A nanobody against the late competence development protein ComFB

The starting design was a nanobody of 112 residues, modelled against a mostly helical surface of ComFB, with its second and third binding loops, CDR2 and CDR3, making most of the contact.

The target sequence: MYVVKNLMEEVVQKYYEKIIDELDVCKCEKCKADVMALALNRLPPRYCVTEEGKMYVKLKELEIQFEIDIIAALAAAAYIVKNNMRHEERDCKNEM

The starting nanobody: EVQLVESGGGLVQAGGSLRLSCVASGITLSNFFIAWYRQPPGNERDWVATILKSRTYYADSVKGRFTVSRDNAKNTLYLQMNSLEPEDTATYYCWDLTRQIWGQGTLVTVSS

In silico complex, binder last:
């Protein structure tokens, strides 16, 4: 069974979890989703046709190739999310 | 307005050392994440090193020879370059990861 997937989504999620403590941004699910979306939009998509269960090898190749670009995209995305939260009436302070 | 200014470039003999500075203005100390890039003669800009809050990353070609550090009181990042080789000849840039801005660059020439 063949699927088309953007493998960058998996790799970016992994790096978000690795470096979230370096990012100055709320960790709630809403802010996480905003950071992920903004970061993915700064990165080239890596669509692959693959069978389920065979993505593991391709994910490691993407990590090696894009590590610094992914870190930069996440840092820039976090900065944008942090600034937008400060302008909204609803923010993540009620969740603390 | 945020500005990055590199300095410390110059001519050095192979095997020598040089320390580059990247001074930031218009930024508070938090979220000051910087990458160093270099552009050798030609036209490709290559990644050298990145410093986050507590993590540092280096290109394989400079590991063990280059060290990044910061002085938050001076709003300054440093790139210490040891055991320089002619292949390290390039214009070195600092780049703010969060604000996506470049400095103007400083030229390093390593003679054999």
């Amino acid at each position: 069974m063949y699927v088309v997937k953007n493998l960058m989504e998996e790799v970016v999620q992994k790096y978000y979890e690795k470096i979230i403590d370096e990012l100055d941004v709320c960790k709630c699910e809403k802010c996480k989703a905003d950071v992920m979306a903004l970061a993915l939009n700064r990165l080239p998509p890596r669509y692959c046709v693959t069978e389920e269960g065979k993505m593991y090898v391709k994910l490691k190749e993407l990590e090696i190739q894009f590590e610094i670009d992914i870190i930069a995209a996440l840092a820039a995305a976090a900065y944008i999310v942090k600034n937008n939260m400060r302008h909204e009436e609803r923010d993540c302070k009620n969740e603390m | 307005e945020v500005q990055l200014v590199e300095s410390g470039g110059g001519l050095v003999q192979a095997g020598g050392s040089l320390r580059l500075s990247c001074v930031a203005s218009g930024i508070t100390l938090s979220n000051f994440f910087i990458a160093w890039y270099r552009q050798p003669p030609g036209n490709e800009r290559d990644w050298v090193a990145t410093i986050l809050k507590s993590r540092t990353y280096y290109a394989d070609s400079v590991k063990g020879r280059f060290t990044v550090s910061r002085d938050n009181a001076k709003n300054t990042l440093y790139l210490q370059m040891n055991s320089l080789e002619p292949e390290d000849t390039a214009t070195y840039y600092c780049w703010d990861l969060t604000r996506q801005i470049w400095g103007q660059g400083t030229l390093v020439t390593v003679s054999s």

Numbering runs sequentially along each chain and follows no antibody scheme. Every structure and binding outcome here came from computation, and none was measured.

In CDR2, Lys53 and Ser54 hydrogen-bonded to the target's Glu22, and Arg55 lay against it. Leu52, Tyr57 and the framework's Trp47 covered a hydrophobic patch formed by the target's Ile68 and Ile71. CDR3 followed that helix onward, with Trp95, Leu97, Thr98 and Arg99 spread over the target's Ala72, Ala75 and Tyr79. A script chose replacements in the nanobody, and each variant was compared with the baseline, the best design up to that point.

We begin with Arg99 to Asp, in CDR3, where the arginine had rested against the target's Tyr79. Predicted affinity fell, and the variant could not be placed confidently on the target. A short, negative side chain is probably a poor substitute for a long one that can lie along an aromatic ring.

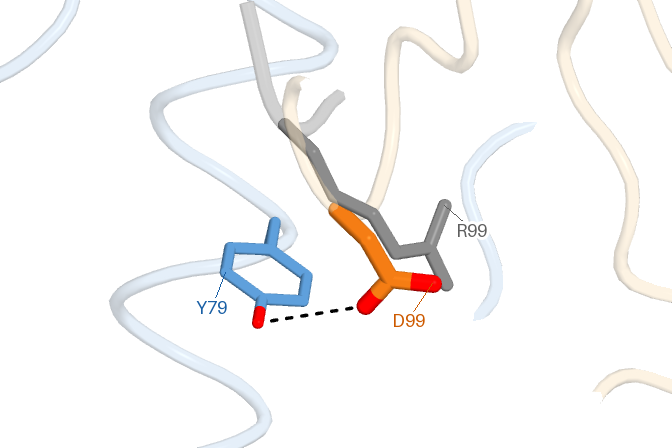
Arg99 to Asp beside the target's Tyr79, with the old side chain gray, the new one orange and target residues blue. In every panel, a dashed line is a polar contact in that particular model; some don't hold up in repeat predictions, and the text doesn't count them.

In CDR1, Phe33 to Asn replaced a ring that only grazed the target's Glu22 and Ala75. Predicted affinity was essentially unchanged, and the baseline stayed. The asparagine brushed the target's Glu22 and Leu23, while the binder's Arg55 came near the like charge of the target's Lys18. The ring had apparently contributed little.

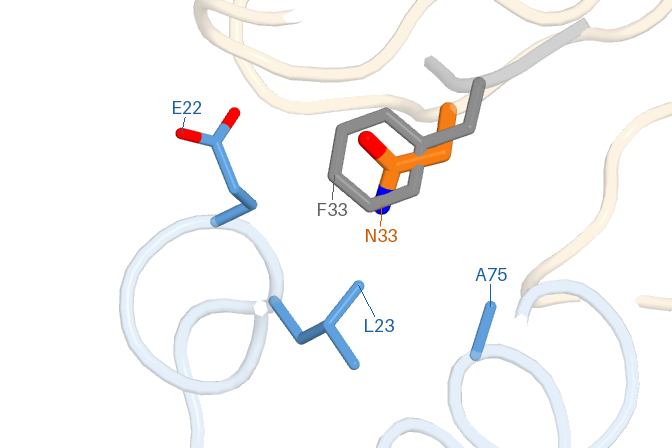
Phe33 to Asn, with the target's Glu22, Leu23 and Ala75.

The next variant combined Asn31 to Gly in CDR1 with Thr50 to Asp and Tyr57 to Phe in CDR2. Asn31 had hydrogen-bonded to the target's Asp24, Thr50 had skimmed Ile68, and Tyr57 had covered Ile68 and Ile71. The variant was predicted to bind more weakly, with no reliable placement. A charge beside the hydrophobic patch may have been costly, but the three effects could not be separated.

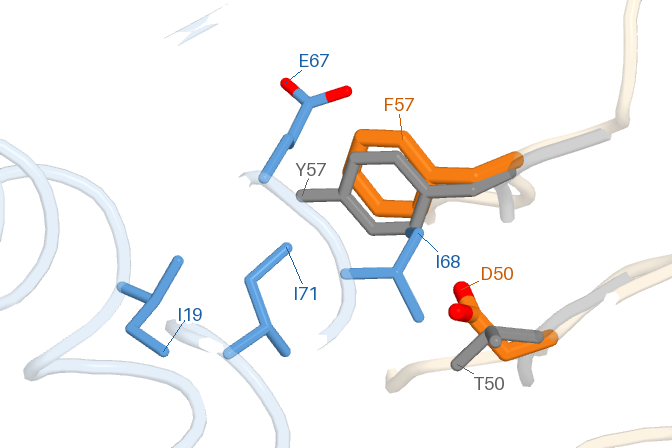
Tyr57 to Phe and Thr50 to Asp, overlaid on the baseline pose, with the target's Ile19, Glu67, Ile68 and Ile71.

Leu52 to Lys and Ser54 to Pro both altered CDR2, where the leucine sat against the target's Ile71 and the serine bonded to Glu22 through backbone and side chain. Predicted affinity was lower, and the binding position was uncertain. Either replacement could be responsible: lysine brings charge to a greasy contact, and proline has neither a backbone NH nor a hydroxyl to donate a hydrogen bond.

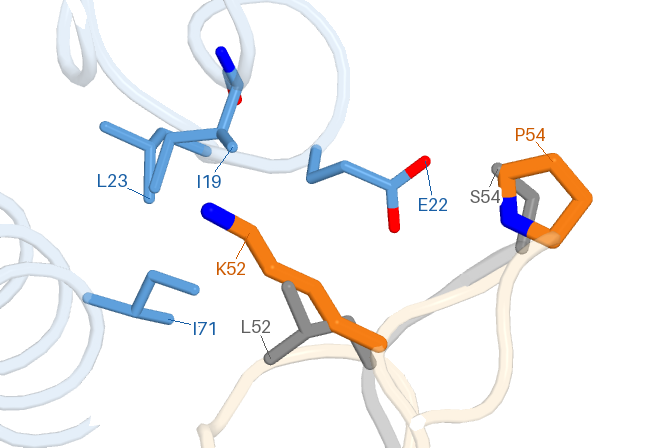
Leu52 to Lys and Ser54 to Pro, overlaid on the baseline pose, with the target's Ile19, Glu22, Leu23 and Ile71.

Then came Ser54 to Thr, Arg55 to Lys and, in CDR3, Gln100 to Glu. The first two residues had engaged the target's Glu22, while the glutamine had made only glancing contact with Arg42, Ala72 and Ala76. Predicted affinity rose, and this variant became the baseline. Thr54 kept the serine's bonds. Lys55 hydrogen-bonded to the backbone of the target's Lys18 and, through its own backbone, to Glu22. Glu100 formed a salt bridge with the target's Arg42. Any of the added polar contacts could have helped.

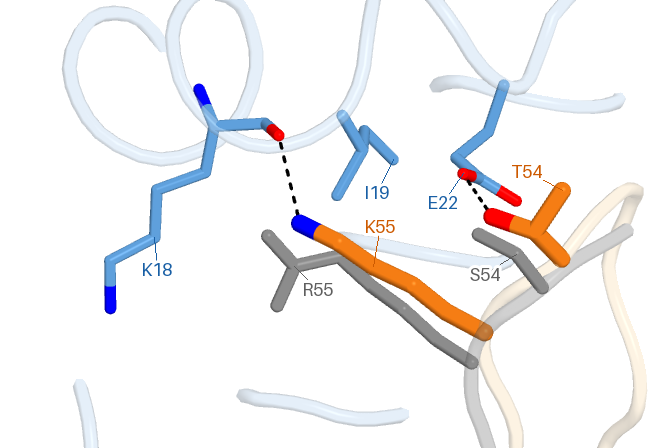
Arg55 to Lys and Ser54 to Thr, with the target's Lys18, Ile19 and Glu22.

Glu100 to Leu changed the residue paired with the target's Arg42, and was predicted to diminish binding. The leucine only brushed Arg42 and Ala76, which suggests that the charge pairing had been worth more than a hydrophobic side chain could supply.

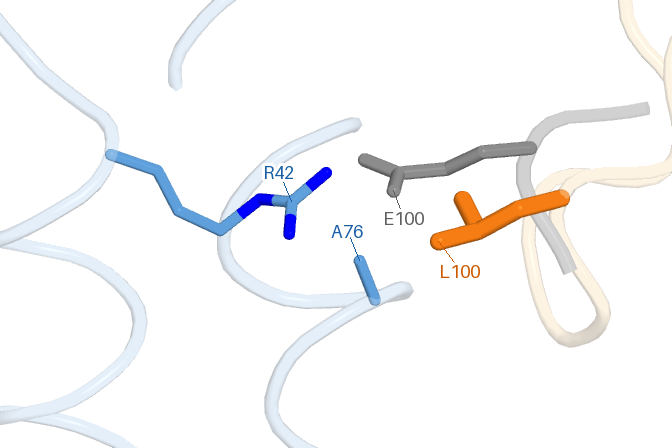
Glu100 to Leu, with the target's Arg42 and Ala76.

Also in CDR3, Thr98 to Asn replaced a residue lying against the target's Ala75 and Tyr79. This variant was predicted to bind more tightly and took over as the baseline. The asparagine kept contact with Tyr79 and hydrogen-bonded to the backbone of Ala75, while the binder's Glu100 settled against the target's Ala76. The amide may have fitted the helix surface better than branched threonine did.

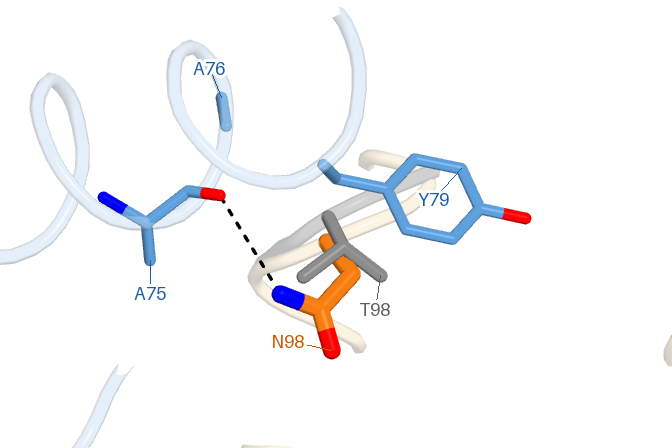
Thr98 to Asn, with the target's Ala75, Ala76 and Tyr79.

Back in CDR2, Tyr57 to His exchanged the ring that spanned the target's Ile68 and Ile71. Predicted affinity fell sharply. The histidine still reached Ile71 but lost Ile68, so a smaller, more polar ring seemed unable to cover the patch.

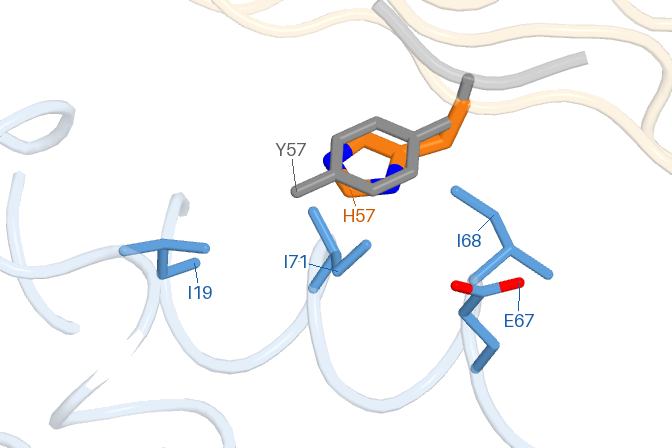
Tyr57 to His, with the target's Ile19, Glu67, Ile68 and Ile71.

Phe32 to Ala, in CDR1, was paired with Leu52 to Ile. The phenylalanine had no consistent target contact, and the leucine now touched both Glu22 and Ile71 of the target. Predicted affinity was far lower, and no dependable pose emerged. Isoleucine's branching may have fitted badly, or Phe32 may have supported the nanobody's own loops; this variant could not tell us which.

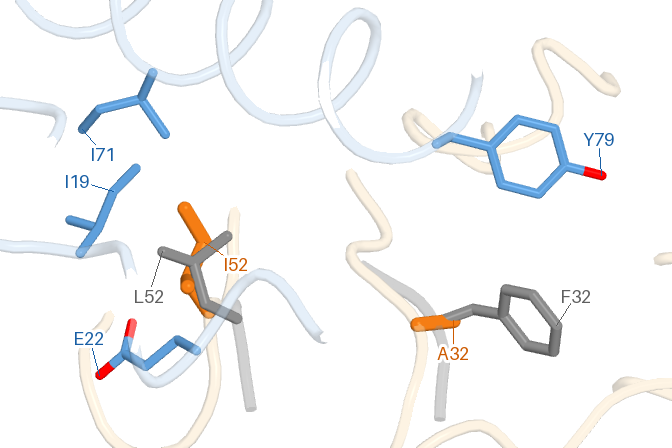
Leu52 to Ile and Phe32 to Ala, with the target's Ile19, Glu22, Ile71 and Tyr79.

Phe33 to Asn then returned, accompanied in CDR1 by Leu29 to Ala. In this baseline Phe33 lay against the target's Glu22 and Leu23, and Leu29 made no lasting contact. The pair was predicted to boost binding, and both were carried forward. Ala29 stayed off the target and Asn33 merely grazed Leu23 and Ala75, so the contacts did not explain the gain. Asn33 alone had been neutral, but in a different background, leaving the credit unsettled.

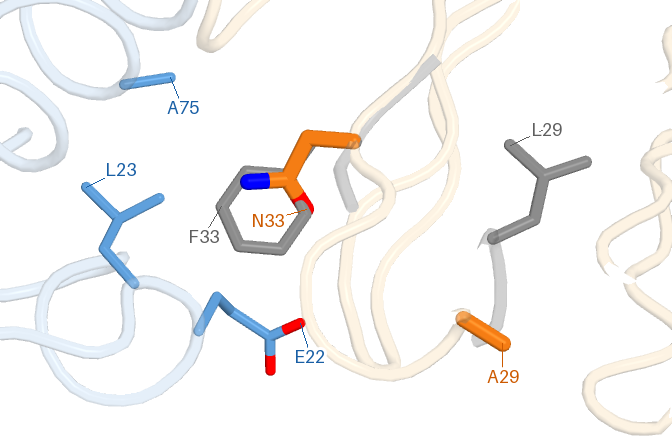
Phe33 to Asn and Leu29 to Ala, with the target's Glu22, Leu23 and Ala75.

Another variant brought together Thr54 to Ala, Leu97 to Gln and Glu100 to Asp. On the target, Thr54 had bonded to Glu22, Leu97 had covered Ala72 and Ala75, and Glu100 had engaged Arg42 and Ala76. Predicted affinity fell steeply. Ala54 kept only the backbone bond, Gln97 skimmed Ala72 and Ala76, and Asp100 held no stable contact, perhaps being too short to reach Arg42. With three sites weakened, none could be singled out.

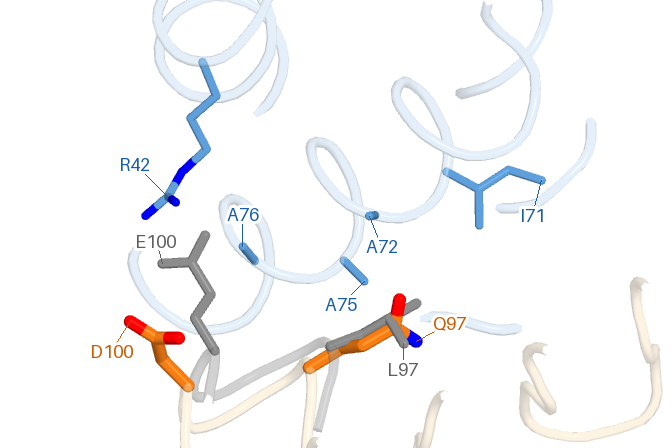
Leu97 to Gln and Glu100 to Asp, with the target's Arg42, Ile71, Ala72, Ala75 and Ala76.

Asn98 to Ser shortened a residue that, in this baseline, rested on the target's Tyr79 without its earlier bond to Ala75. Predicted affinity held level, so asparagine stayed. Serine kept the Tyr79 contact, suggesting that either small, polar side chain would serve.

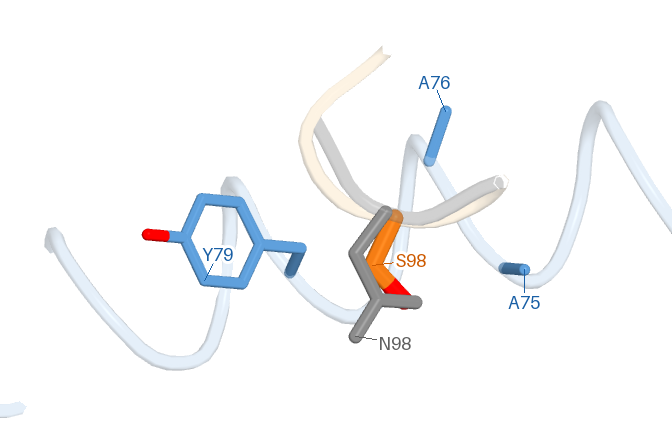
Asn98 to Ser, with the target's Ala75, Ala76 and Tyr79.

Asn98 to Ser was next combined with Phe32 to Leu and Lys53 to Arg. Asn98 had touched the target's Tyr79, Phe32 had stayed off the target, and Lys53 had lain against Glu22 and bonded to it through its backbone. Predicted affinity was about the same, and none of the three was kept. Their contacts were preserved, although the binder's Arg99 lost a hydrogen bond it had acquired with Tyr79. A backbone bond plausibly works as well from arginine as from lysine.

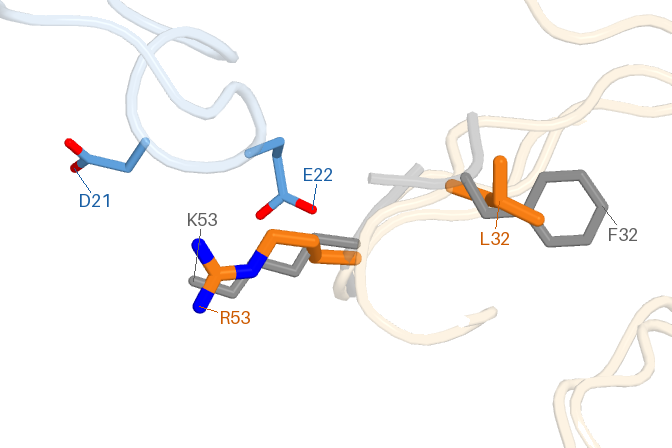
Lys53 to Arg and Phe32 to Leu, with the target's Asp21 and Glu22.

Tyr57 to Ile and Leu97 to Phe changed the residues covering the target's Ile68 and Ile71, and its Ala72 and Ala75, respectively. The variant was predicted to bind much more weakly. Ile57 only grazed Ile71; Phe97 retained both alanines, but the binder's Glu100 left Ala76. Given the histidine result, lost coverage at position 57 was a likely cause, though the bulk of Phe97 may have contributed.

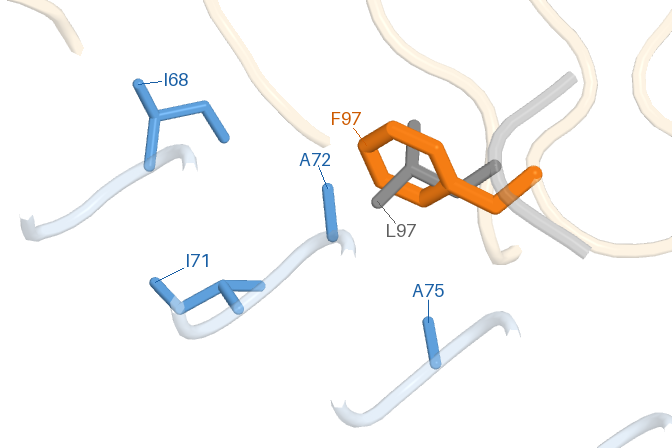
Leu97 to Phe, with the target's Ile68, Ile71, Ala72 and Ala75.

Thr50 to Val, Thr54 to Tyr and Asn98 to Phe came together, at positions that had brushed the target's Ile68, bonded to Glu22 and touched Tyr79. Predicted affinity was much lower. The pose shifted: Val50 met Ile68 and Ile71, Phe98 lay on Tyr79, and the binder's Trp47 and Tyr57 gained contacts. However, Tyr54 lacked the side-chain bond to Glu22, Lys55 lost its bond to the target's Lys18 and its packing against Glu22, and Arg99 no longer lay against Tyr79. The two large rings may have displaced the loops.

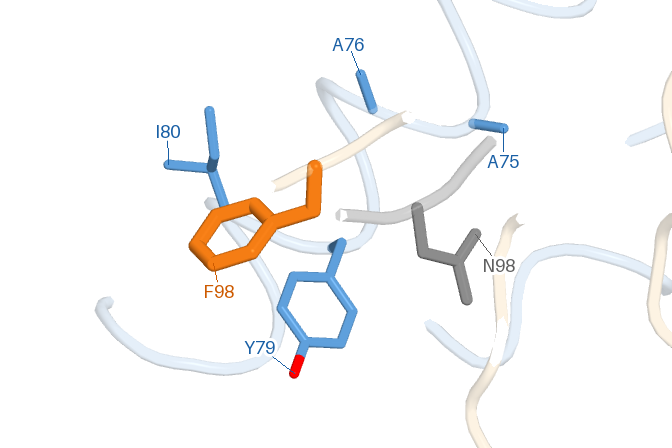
Asn98 to Phe, with the target's Ala75, Ala76, Tyr79 and Ile80.

Arg99 to Phe replaced a residue that both leaned on the target's Tyr79 and hydrogen-bonded to it. This was predicted to diminish binding greatly. Phenylalanine kept the packing but not the bond. Together with the aspartate result, that suggested a need for arginine's combination of reach, positive charge and hydrogen-bond donors.

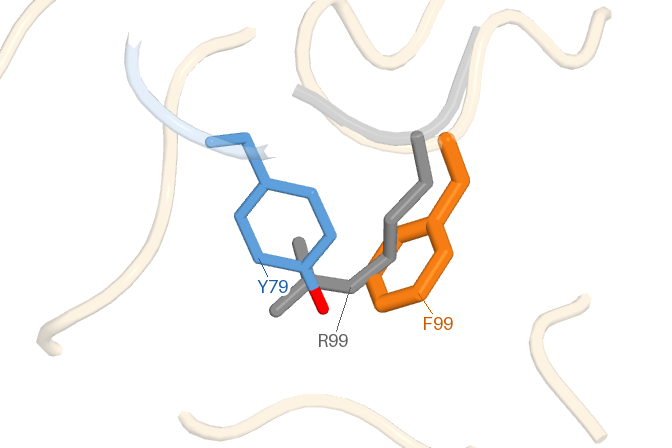
Arg99 to Phe, with the target's Tyr79.

With Glu100 to Val, at the contact with the target's Arg42 and Ala76, predicted affinity fell. Valine just reached Ala76, and although the binder's Trp95 gained contact with the target's Ala72, the salt bridge was gone. As with leucine, that was the likely cost.

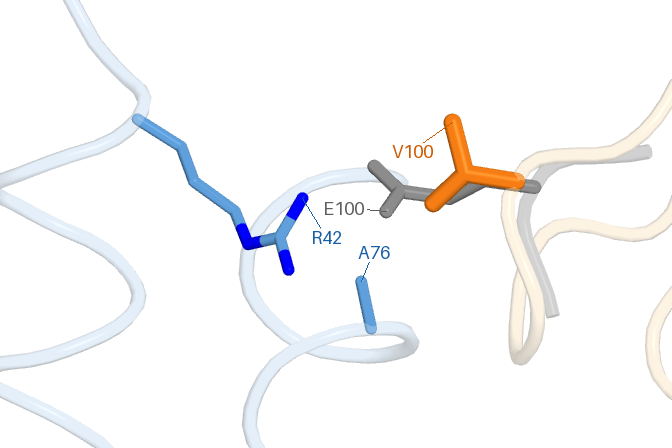
Glu100 to Val, with the target's Arg42 and Ala76.

Leu97 to Met altered the side chain over the target's Ala72 and Ala75. Predicted affinity showed little change, and leucine was retained. Methionine touched only Ala72, but a flexible hydrophobic residue of similar size appeared sufficient.

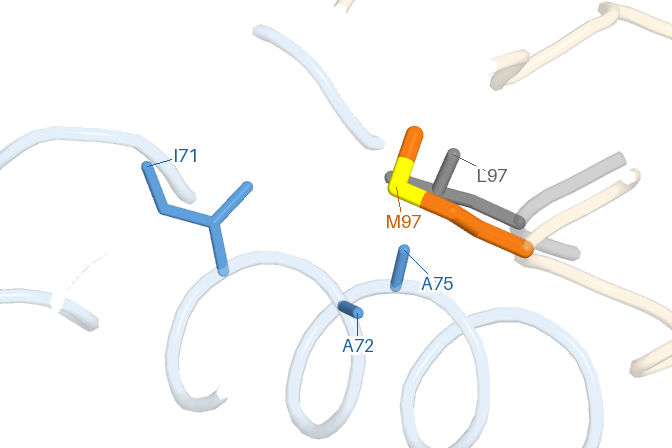
Leu97 to Met, with the target's Ile71, Ala72 and Ala75.

The best design overall therefore carried Leu29 to Ala, Phe33 to Asn, Ser54 to Thr, Arg55 to Lys, Thr98 to Asn and Gln100 to Glu. Its predicted affinity was far higher than that of the start, with moderate confidence in the modelled interface.

The final nanobody: EVQLVESGGGLVQAGGSLRLSCVASGITASNFNIAWYRQPPGNERDWVATILKTKTYYADSVKGRFTVSRDNAKNTLYLQMNSLEPEDTATYYCWDLNREIWGQGTLVTVSS

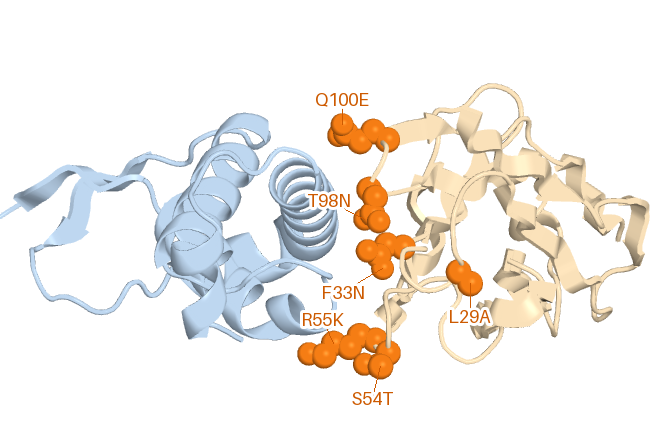
The whole final complex, with the target pale blue, the binder pale orange and side chains that differ from the start as orange spheres.

So what did this target want from a binder? Around its Glu22 and Lys18, the predictions favored hydrogen bonds from binder positions 53 to 55, with a small hydroxyl side chain at 54 and lysines on either side. Over its Ile68 and Ile71, they favored a broad ring at binder position 57, flanked by Trp47 and Leu52. Its Ala72 and Ala75 suited leucine or methionine at 97. Its Tyr79 suited a small, polar residue at 98 and arginine at 99, and its Arg42 called for glutamate at 100.

The predictions argued most directly against shrinking the binder's Tyr57, trading Arg99 for an acid or a plain aromatic ring, and making position 100 hydrophobic. Less certainly, because these came only in combinations, they discouraged charge at 50 or 52, proline at 54, and bulky rings at 54, 97 or 98.